# Nanobody substitutions against a DUF2922 domain-containing protein

Target, a DUF2922 domain-containing protein from Clostridiaceae: MADKSLLMTFVNTEGKKVGLRIDNIKENLTEAEISQAMDLILAKNIFNSSGGELKIKDSAQIVEKNVSKFDMRQL

Starting nanobody, numbered sequentially along the chain: QVQLVESGGGLVQAGGSLRLSCAASGSISKFGFAGWYRQAPGKQRELVAAIPGVTLTIYADSVKGRFTLSRDNAKNTVYLQMNSLKPEDTAVYYCNVFDGLDYWGQGTQVTVSS

In silico complex, binder last:
Amino acid sequence: MADKSLLMTFVNTEGKKVGLRIDNIKENLTEAEISQAMDLILAKNIFNSSGGELKIKDSAQIVEKNVSKFDMRQL
Amino acid sequence: QVQLVESGGGLVQAGGSLRLSCAASGSISKFGFAGWYRQAPGKQRELVAAIPGVTLTIYADSVKGRFTLSRDNAKNTVYLQMNSLKPEDTAVYYCNVFDGLDYWGQGTQVTVSS
């Protein structure tokens, strides 16, 4: 079965990379939709921590897991 | 000017369910960000769940798998379905939408008794 996750990476005010992962994303997620979501996350400052505010969109990755099952009872 | 009206809060026993509703006075489809925050007495307000854009939903780790956020653009309403409630979920829950300006509801009390 395919599972898709989105990993969004930001840079905080200390220059450190901060990742946010979202599981079970929809099949037709576009680059523009990802960029808009990251902009909203920055504007809302959801991940403001002791490392400072998130300031810069760095990157985003869609990670897909595929599983192939083999029935070994008959070998 | 957007007004948000929350409903659905109340007293519930642990393990129970509640559904919070947030009705907007205008079209909610215009807001790129919609979500729920909560604040318990003596604690900081924290994010519970949000839709930052159209297709993504973010949950706090403490509610993942138990709470479901959705929005109904035809009804101009944002919903928070809360299942398997725990006493630590007790808080005032605030609806929030954002389009460059924040809009907040007045809050609805959720109390989970053990």
């Amino acid at each position: 079965m395919a599972d898709k996750s989105l990993l969004m990476t930001f840079v905080n005010t200390e220059g450190k990379k901060v990742g946010l992962r979202i599981d079970n994303i929809k099949e037709n997620l576009t680059e523009a939709e990802i960029s808009q979501a990251m902009d909203l996350i920055l504007a809302k400052n959801i991940f403001n921590s002791s490392g400072g505010e998130l300031k810069i969109k760095d990157s985003a990755q869609i990670v897909e897991k595929n599983v192939s099952k083999f029935d070994m009872r008959q070998l | 000017q957007v007004q948000l009206v929350e409903s659905g809060g109340g007293l519930v026993q642990a393990g129970g369910s509640l559904r919070l509703s947030c009705a907007a006075s205008g079209s909610i489809s215009k807001f790129g960000f919609a979500g729920w925050y909560r604040q318990a007495p003596g604690k900081q307000r924290e994010l519970v769940a949000a839709i930052p854009g159209v297709t993504l939903t973010i949950y706090a780790d403490s509610v993942k798998g138990r709470f479901t956020l959705s929005r109904d653009n035809a009804k101009n309403t944002v919903y928070l379905q809360m299942n398997s409630l725990k006493p630590e979920d007790t808080a005032v829950y605030y609806c929030n939408v954002f389009d460059g300006l924040d809009y907040w509801g007045q809050g609805t009390q959720v109390t989970v008794s053990s």

All structures and outcomes described here are computed, and none is measured.

## G32R

Binder G32, in CDR1, only grazes target L40. After G32R, the predicted complex stays about as stable as before. Arginine lies against target Q36 and L40 without evident benefit, so the starting design remains the reference from which mutants are made.

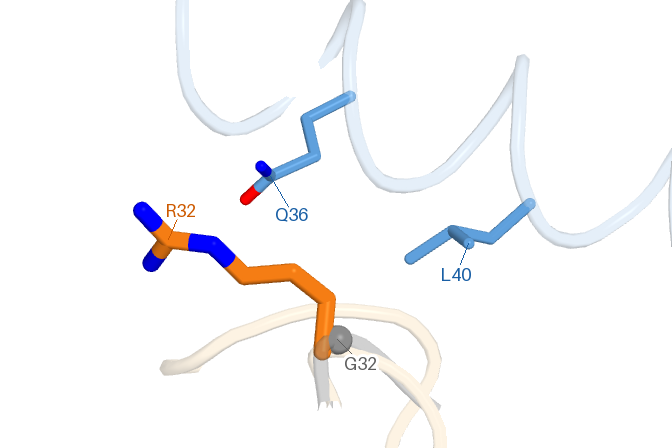
G32R beside target Q36 and L40, with the old side chain gray, the new one orange and target residues blue. Each close-up shows one of several predicted models, with close polar atoms joined by dashes; the description keeps to bonds found in a majority of the models.

## D102K

Binder D102, in CDR3, forms a salt bridge with target K44. The D102K interface is predicted to be far worse than that of the reference. The mutant cannot be placed reliably, probably because lysine replaces an attraction with repulsion between like charges.

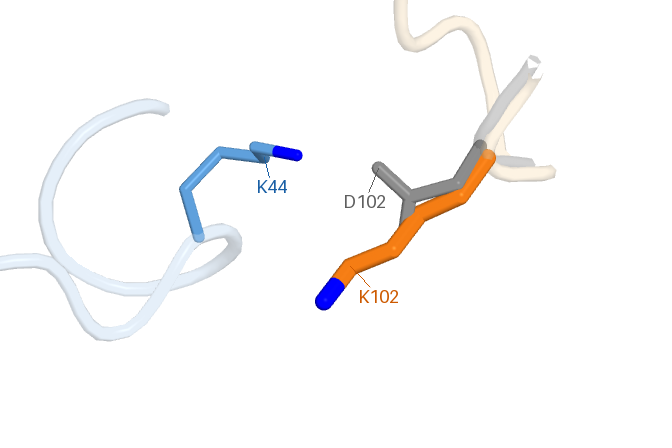
D102K overlaid on the reference pose, with target K44.

## P52L and T57Y

In the binder's CDR2, P52 contacts target A37 and I41, while T57 skims target I22. With both substitutions in place, predicted binding rises, and this mutant becomes the reference. L52 keeps proline's partners and adds target L40, Y57 remains marginal, and binder I58 loses target I41. Wider hydrophobic coverage of the helix may explain the gain, although this mutant alone cannot separate the two substitutions.

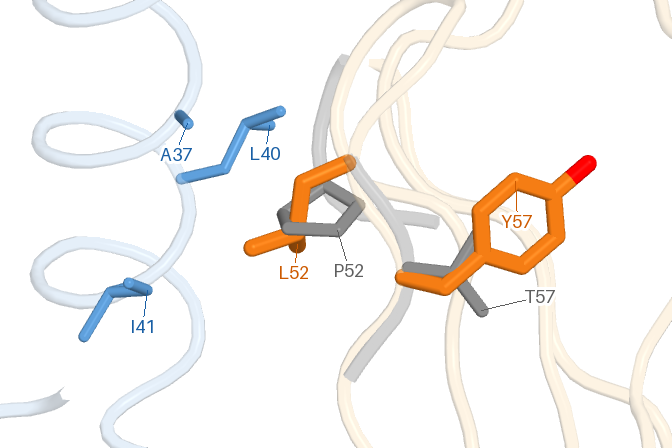
P52L and T57Y, with target A37, L40 and I41.

## L56N

Binder L56, in CDR2, nestles against target L6, I22 and L29. When L56N is introduced, the modelled complex is much weaker. No dependable pose emerges, suggesting that a polar amide is poorly accommodated among these aliphatic side chains.

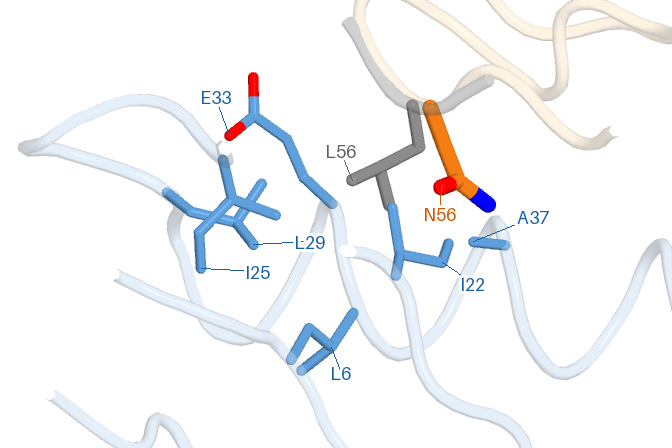
L56N overlaid on the reference pose, near target L6, I22, I25 and L29.

## F98Q

Binder F98, in CDR3, rests on target L40, A43 and K44. Owing to F98Q, the predicted complex weakens sharply. Its geometry is uncertain, but glutamine presumably cannot replace the ring's broad nonpolar face on the helix.

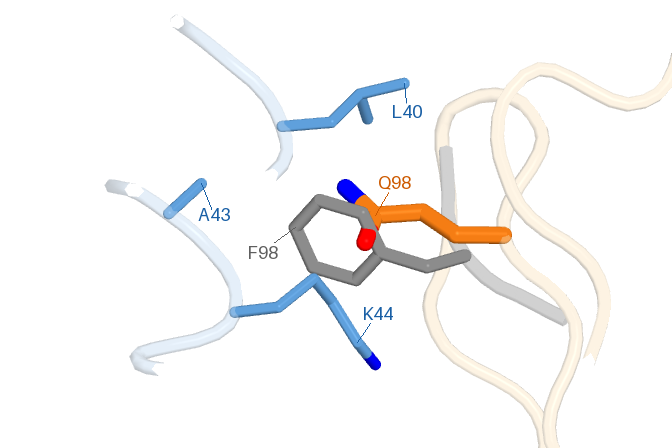
F98Q, with target L40, A43 and K44.

## G32L

Binder G32 now lightly brushes target Q36 and L40. The G32L interface is expected to be worse than that of the reference. Leucine contacts both residues, as arginine did without penalty in the starting design, so the contacts do not explain the loss.

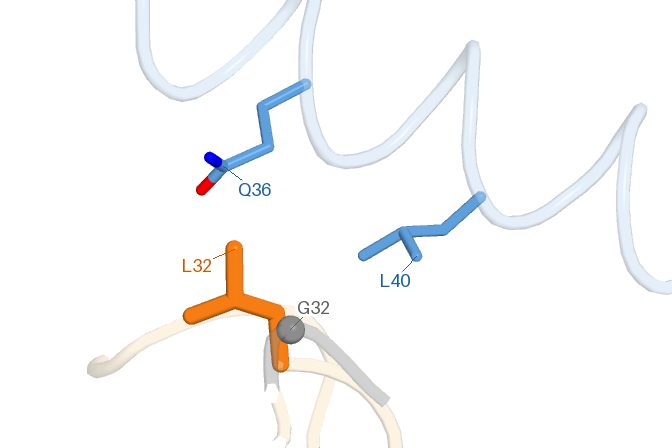
G32L, with target Q36 and L40.

## F33V and T55R

Binder F33, in CDR1, contacts target K44 and I46, while T55, in CDR2, scarcely reaches target L29. With both substitutions in place, predicted binding stays about level.

V33 retains the ring's partners and adds target L40. R55 lies against target K26, forms a salt bridge with target E33 and hydrogen-bonds to the backbone of target N28. In the binder's framework, Y37 gains a hydrogen bond to target K44 and L47 meets target F47, while binder L52 loses target L40. Gains and losses may cancel, and neither substitution is kept.

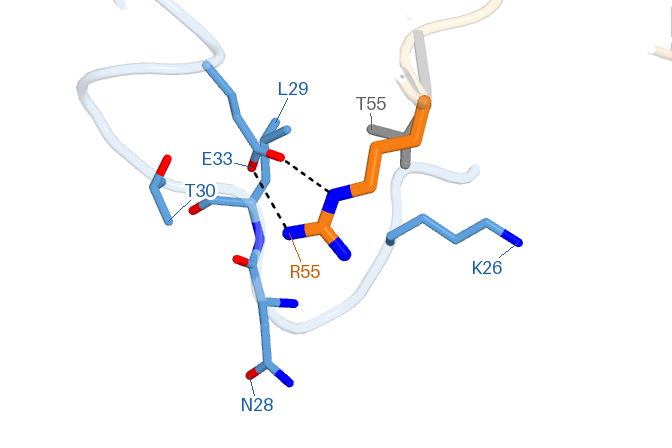
T55R, with target K26, N28, L29, T30 and E33.

## F33Q and L52E

Binder F33 touches target K44 and I46, and L52 covers target A37, L40 and I41. When F33Q and L52E are introduced, the computed complex is far weaker. It has no reliable arrangement. Burying an amide or a charge on this largely nonpolar surface is probably costly, and either substitution could be responsible.

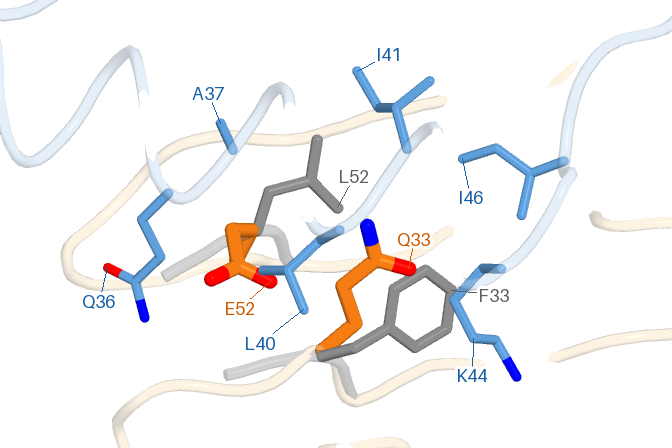
L52E and F33Q overlaid on the reference pose, near target A37, L40, I41, K44 and I46.

## Y57T and D99H

Binder Y57 grazes target I22, while D99, in CDR3, has no persistent target contact. After Y57T and D99H, the predicted complex holds about as before, and the reference keeps Y57 and D99. T57 is similarly peripheral, and H99 finds no steady partner. Restoring threonine at little cost points to P52L as the source of the earlier gain, unless D99H masks a loss.

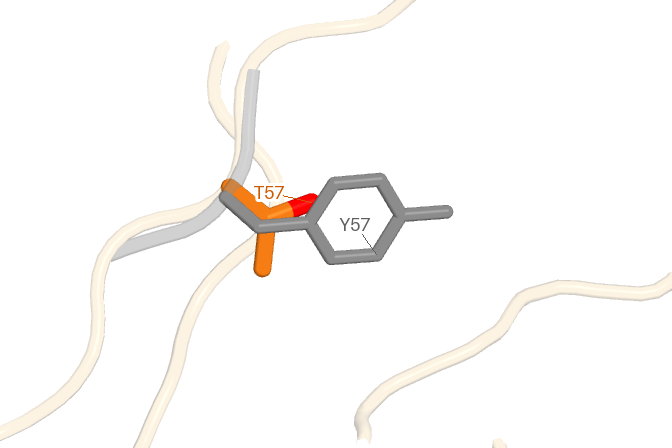
Y57T, with no target residue near enough to draw.

## L52F and D102Q

Binder L52 sits on target A37, L40 and I41, and D102 pairs with target K44. The mutant's computed interface is much poorer than that of the reference. Its contacts cannot be assigned with confidence. Glutamine lacks the charge for the salt bridge, and phenylalanine may crowd the helix.

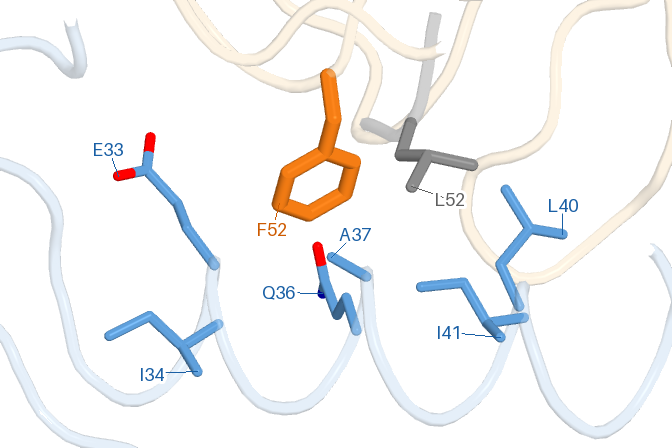
L52F, near target A37, L40 and I41.

## F98M and D102Y

Binder F98 and D102 both engage target K44, with F98 also covering target L40 and A43. With F98M and D102Y in place, predicted binding falls steeply. No convincing pose is found, plausibly because the target lysine loses both its neighbouring ring at binder position 98 and its countercharge.

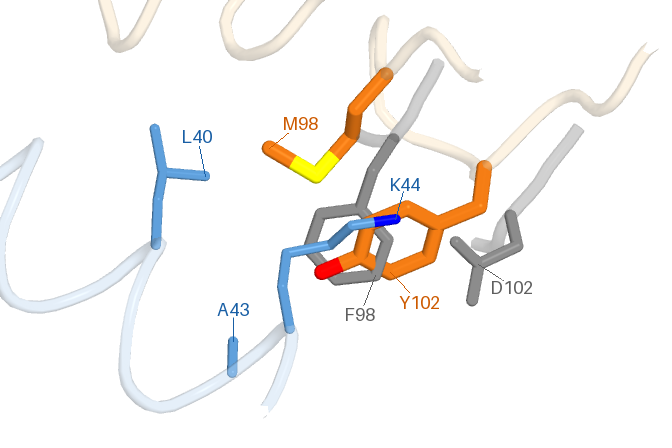
F98M and D102Y, with target L40, A43 and K44.

## L52N and F98W

Binder L52 contacts target A37, L40 and I41, and F98 contacts target L40, A43 and K44. When L52N and F98W are introduced, the modelled complex is far weaker. The binder's placement is unresolved. Asparagine may be too polar or tryptophan too bulky, but their effects cannot be separated.

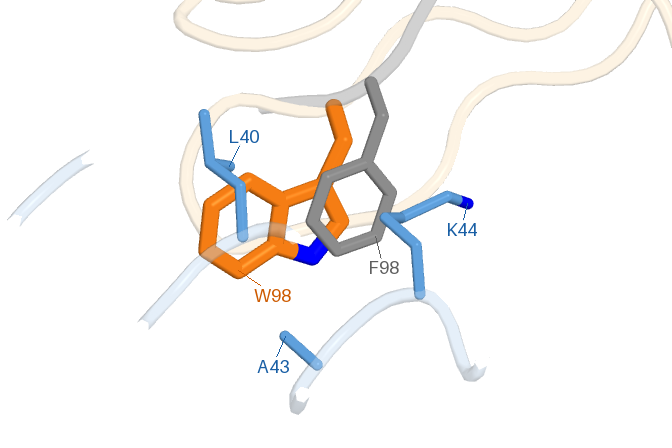
F98W, with target L40, A43 and K44.

## F33L and L52Q

Binder F33 meets target K44 and I46, while L52 meets target A37, L40 and I41. Owing to F33L and L52Q, the predicted complex weakens greatly. It lacks a trustworthy pose, like the other mutants with a polar residue at position 52. That pattern suggests a need for nonpolar character there, although each carries a second substitution.

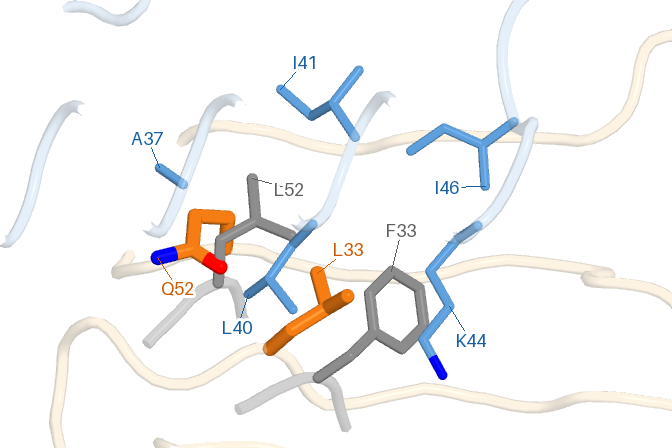
L52Q and F33L, with target A37, L40, I41, K44 and I46.

## L52V and D102M

Binder L52 spans target A37, L40 and I41, and D102 offsets the charge of target K44. The mutant's interface is predicted to be far worse than that of the reference. No pose is well supported. Valine is nonpolar but shorter, and methionine removes the charge. The result for D102K makes the missing salt bridge a plausible contributor.

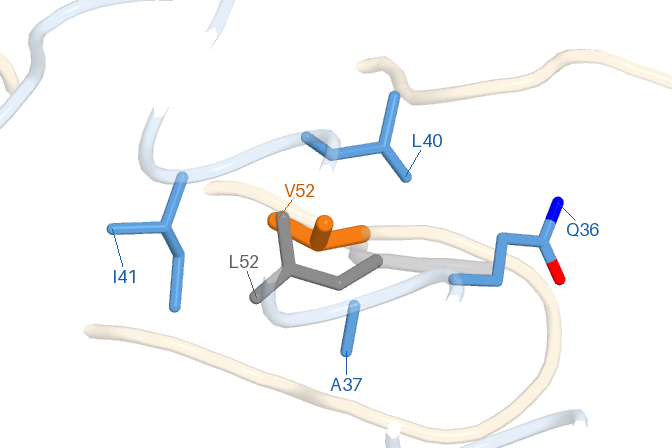
L52V overlaid on the reference pose, with target Q36, A37, L40 and I41.

## I58L

Binder I58, in CDR2, lies against target I22 and F47. With I58L in place, predicted binding rises, and the mutant becomes the reference. Leucine has the same partners, so the contacts alone do not explain the gain; its different branching may fit them more comfortably.

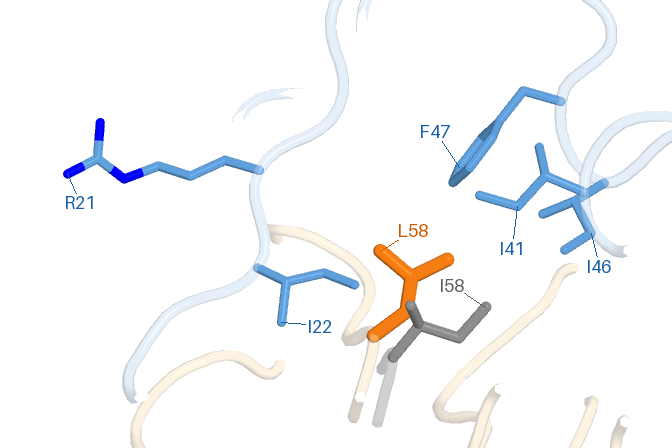
I58L, with target R21, I22, I41, I46 and F47.

## L58Y and N96E

Binder L58 contacts target I22 and F47, while N96, in CDR3, hydrogen-bonds to target K44. When L58Y and N96E are introduced, the predicted complex is weaker, and neither is kept.

Y58 retains target F47 but loses I22, and E96 lies against target K44 in a salt bridge. Elsewhere, binder K64 pairs with target D23 and binder L47 reaches target F47, while binder Y37 and L52 lose packing against target K44 and L40, respectively. The added salt bridges apparently fail to compensate for the disturbed packing.

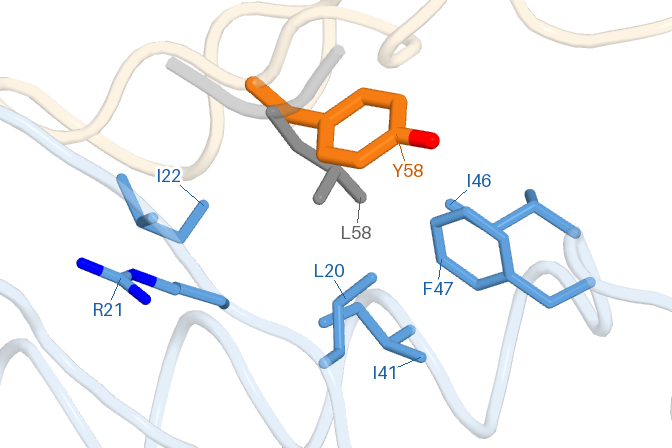
L58Y, near target I22, I41, I46 and F47.

## G53L and V54G

In the binder's CDR2, G53 only skims target Q36 and L40, and V54 has no lasting target contact. Owing to G53L and V54G, the predicted complex strengthens, and both enter the reference. L53 extends across target E33, Q36, A37 and L40, while G54 remains unengaged. Binder L52 gives up target A37 and L40, and binder L56 loses target L6. L53 seems to take over and extend coverage of the helix, though glycine may also help the loop adjust.

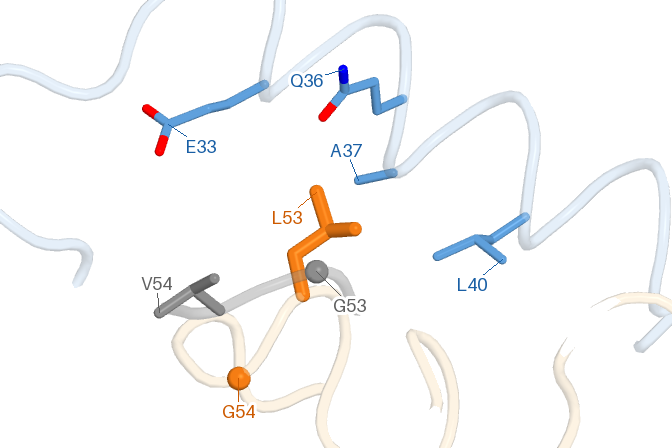
G53L and V54G, with target E33, Q36, A37 and L40.

## P52L, G53L, V54G, T57Y and I58L together

The best design carries these five CDR2 substitutions. It is predicted to bind far better than the starting nanobody, with moderate confidence in the modelled interface.

Final sequence: QVQLVESGGGLVQAGGSLRLSCAASGSISKFGFAGWYRQAPGKQRELVAAILLGTLYLYADSVKGRFTLSRDNAKNTVYLQMNSLKPEDTAVYYCNVFDGLDYWGQGTQVTVSS

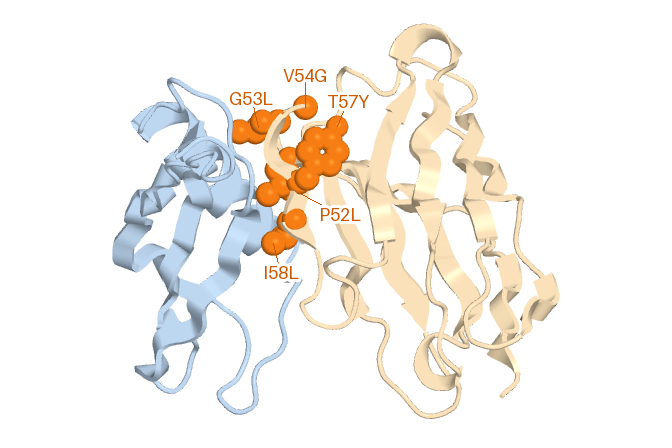
The whole final complex, with the target pale blue, the binder pale orange and side chains that differ from the start as orange spheres.

The predictions favor an aliphatic CDR2 surface: binder L52 on target I41, L53 along the target helix from E33 to L40, L56 against target I22, I25 and L29, and L58 on target I22. They also favor surrounding target K44 with the binder's acidic D102, hydrogen-bonding N96 and aromatic F98. Binder F33, Y37 and L47 add packing around target K44, I46 and F47, although valine at position 33 is tolerated alongside T55R.

The clearest binder changes to avoid are a polar amide at position 56 or 98, a positive charge at 102 and, less severely, leucine at 32. Paired substitutions also argue, less directly, against polar residues at 52, uncharged residues at 102 and tyrosine at 58. Extra contacts alone do not ensure better predicted binding, which appears to depend on well-fitted nonpolar side chains and an intact salt bridge between binder D102 and target K44.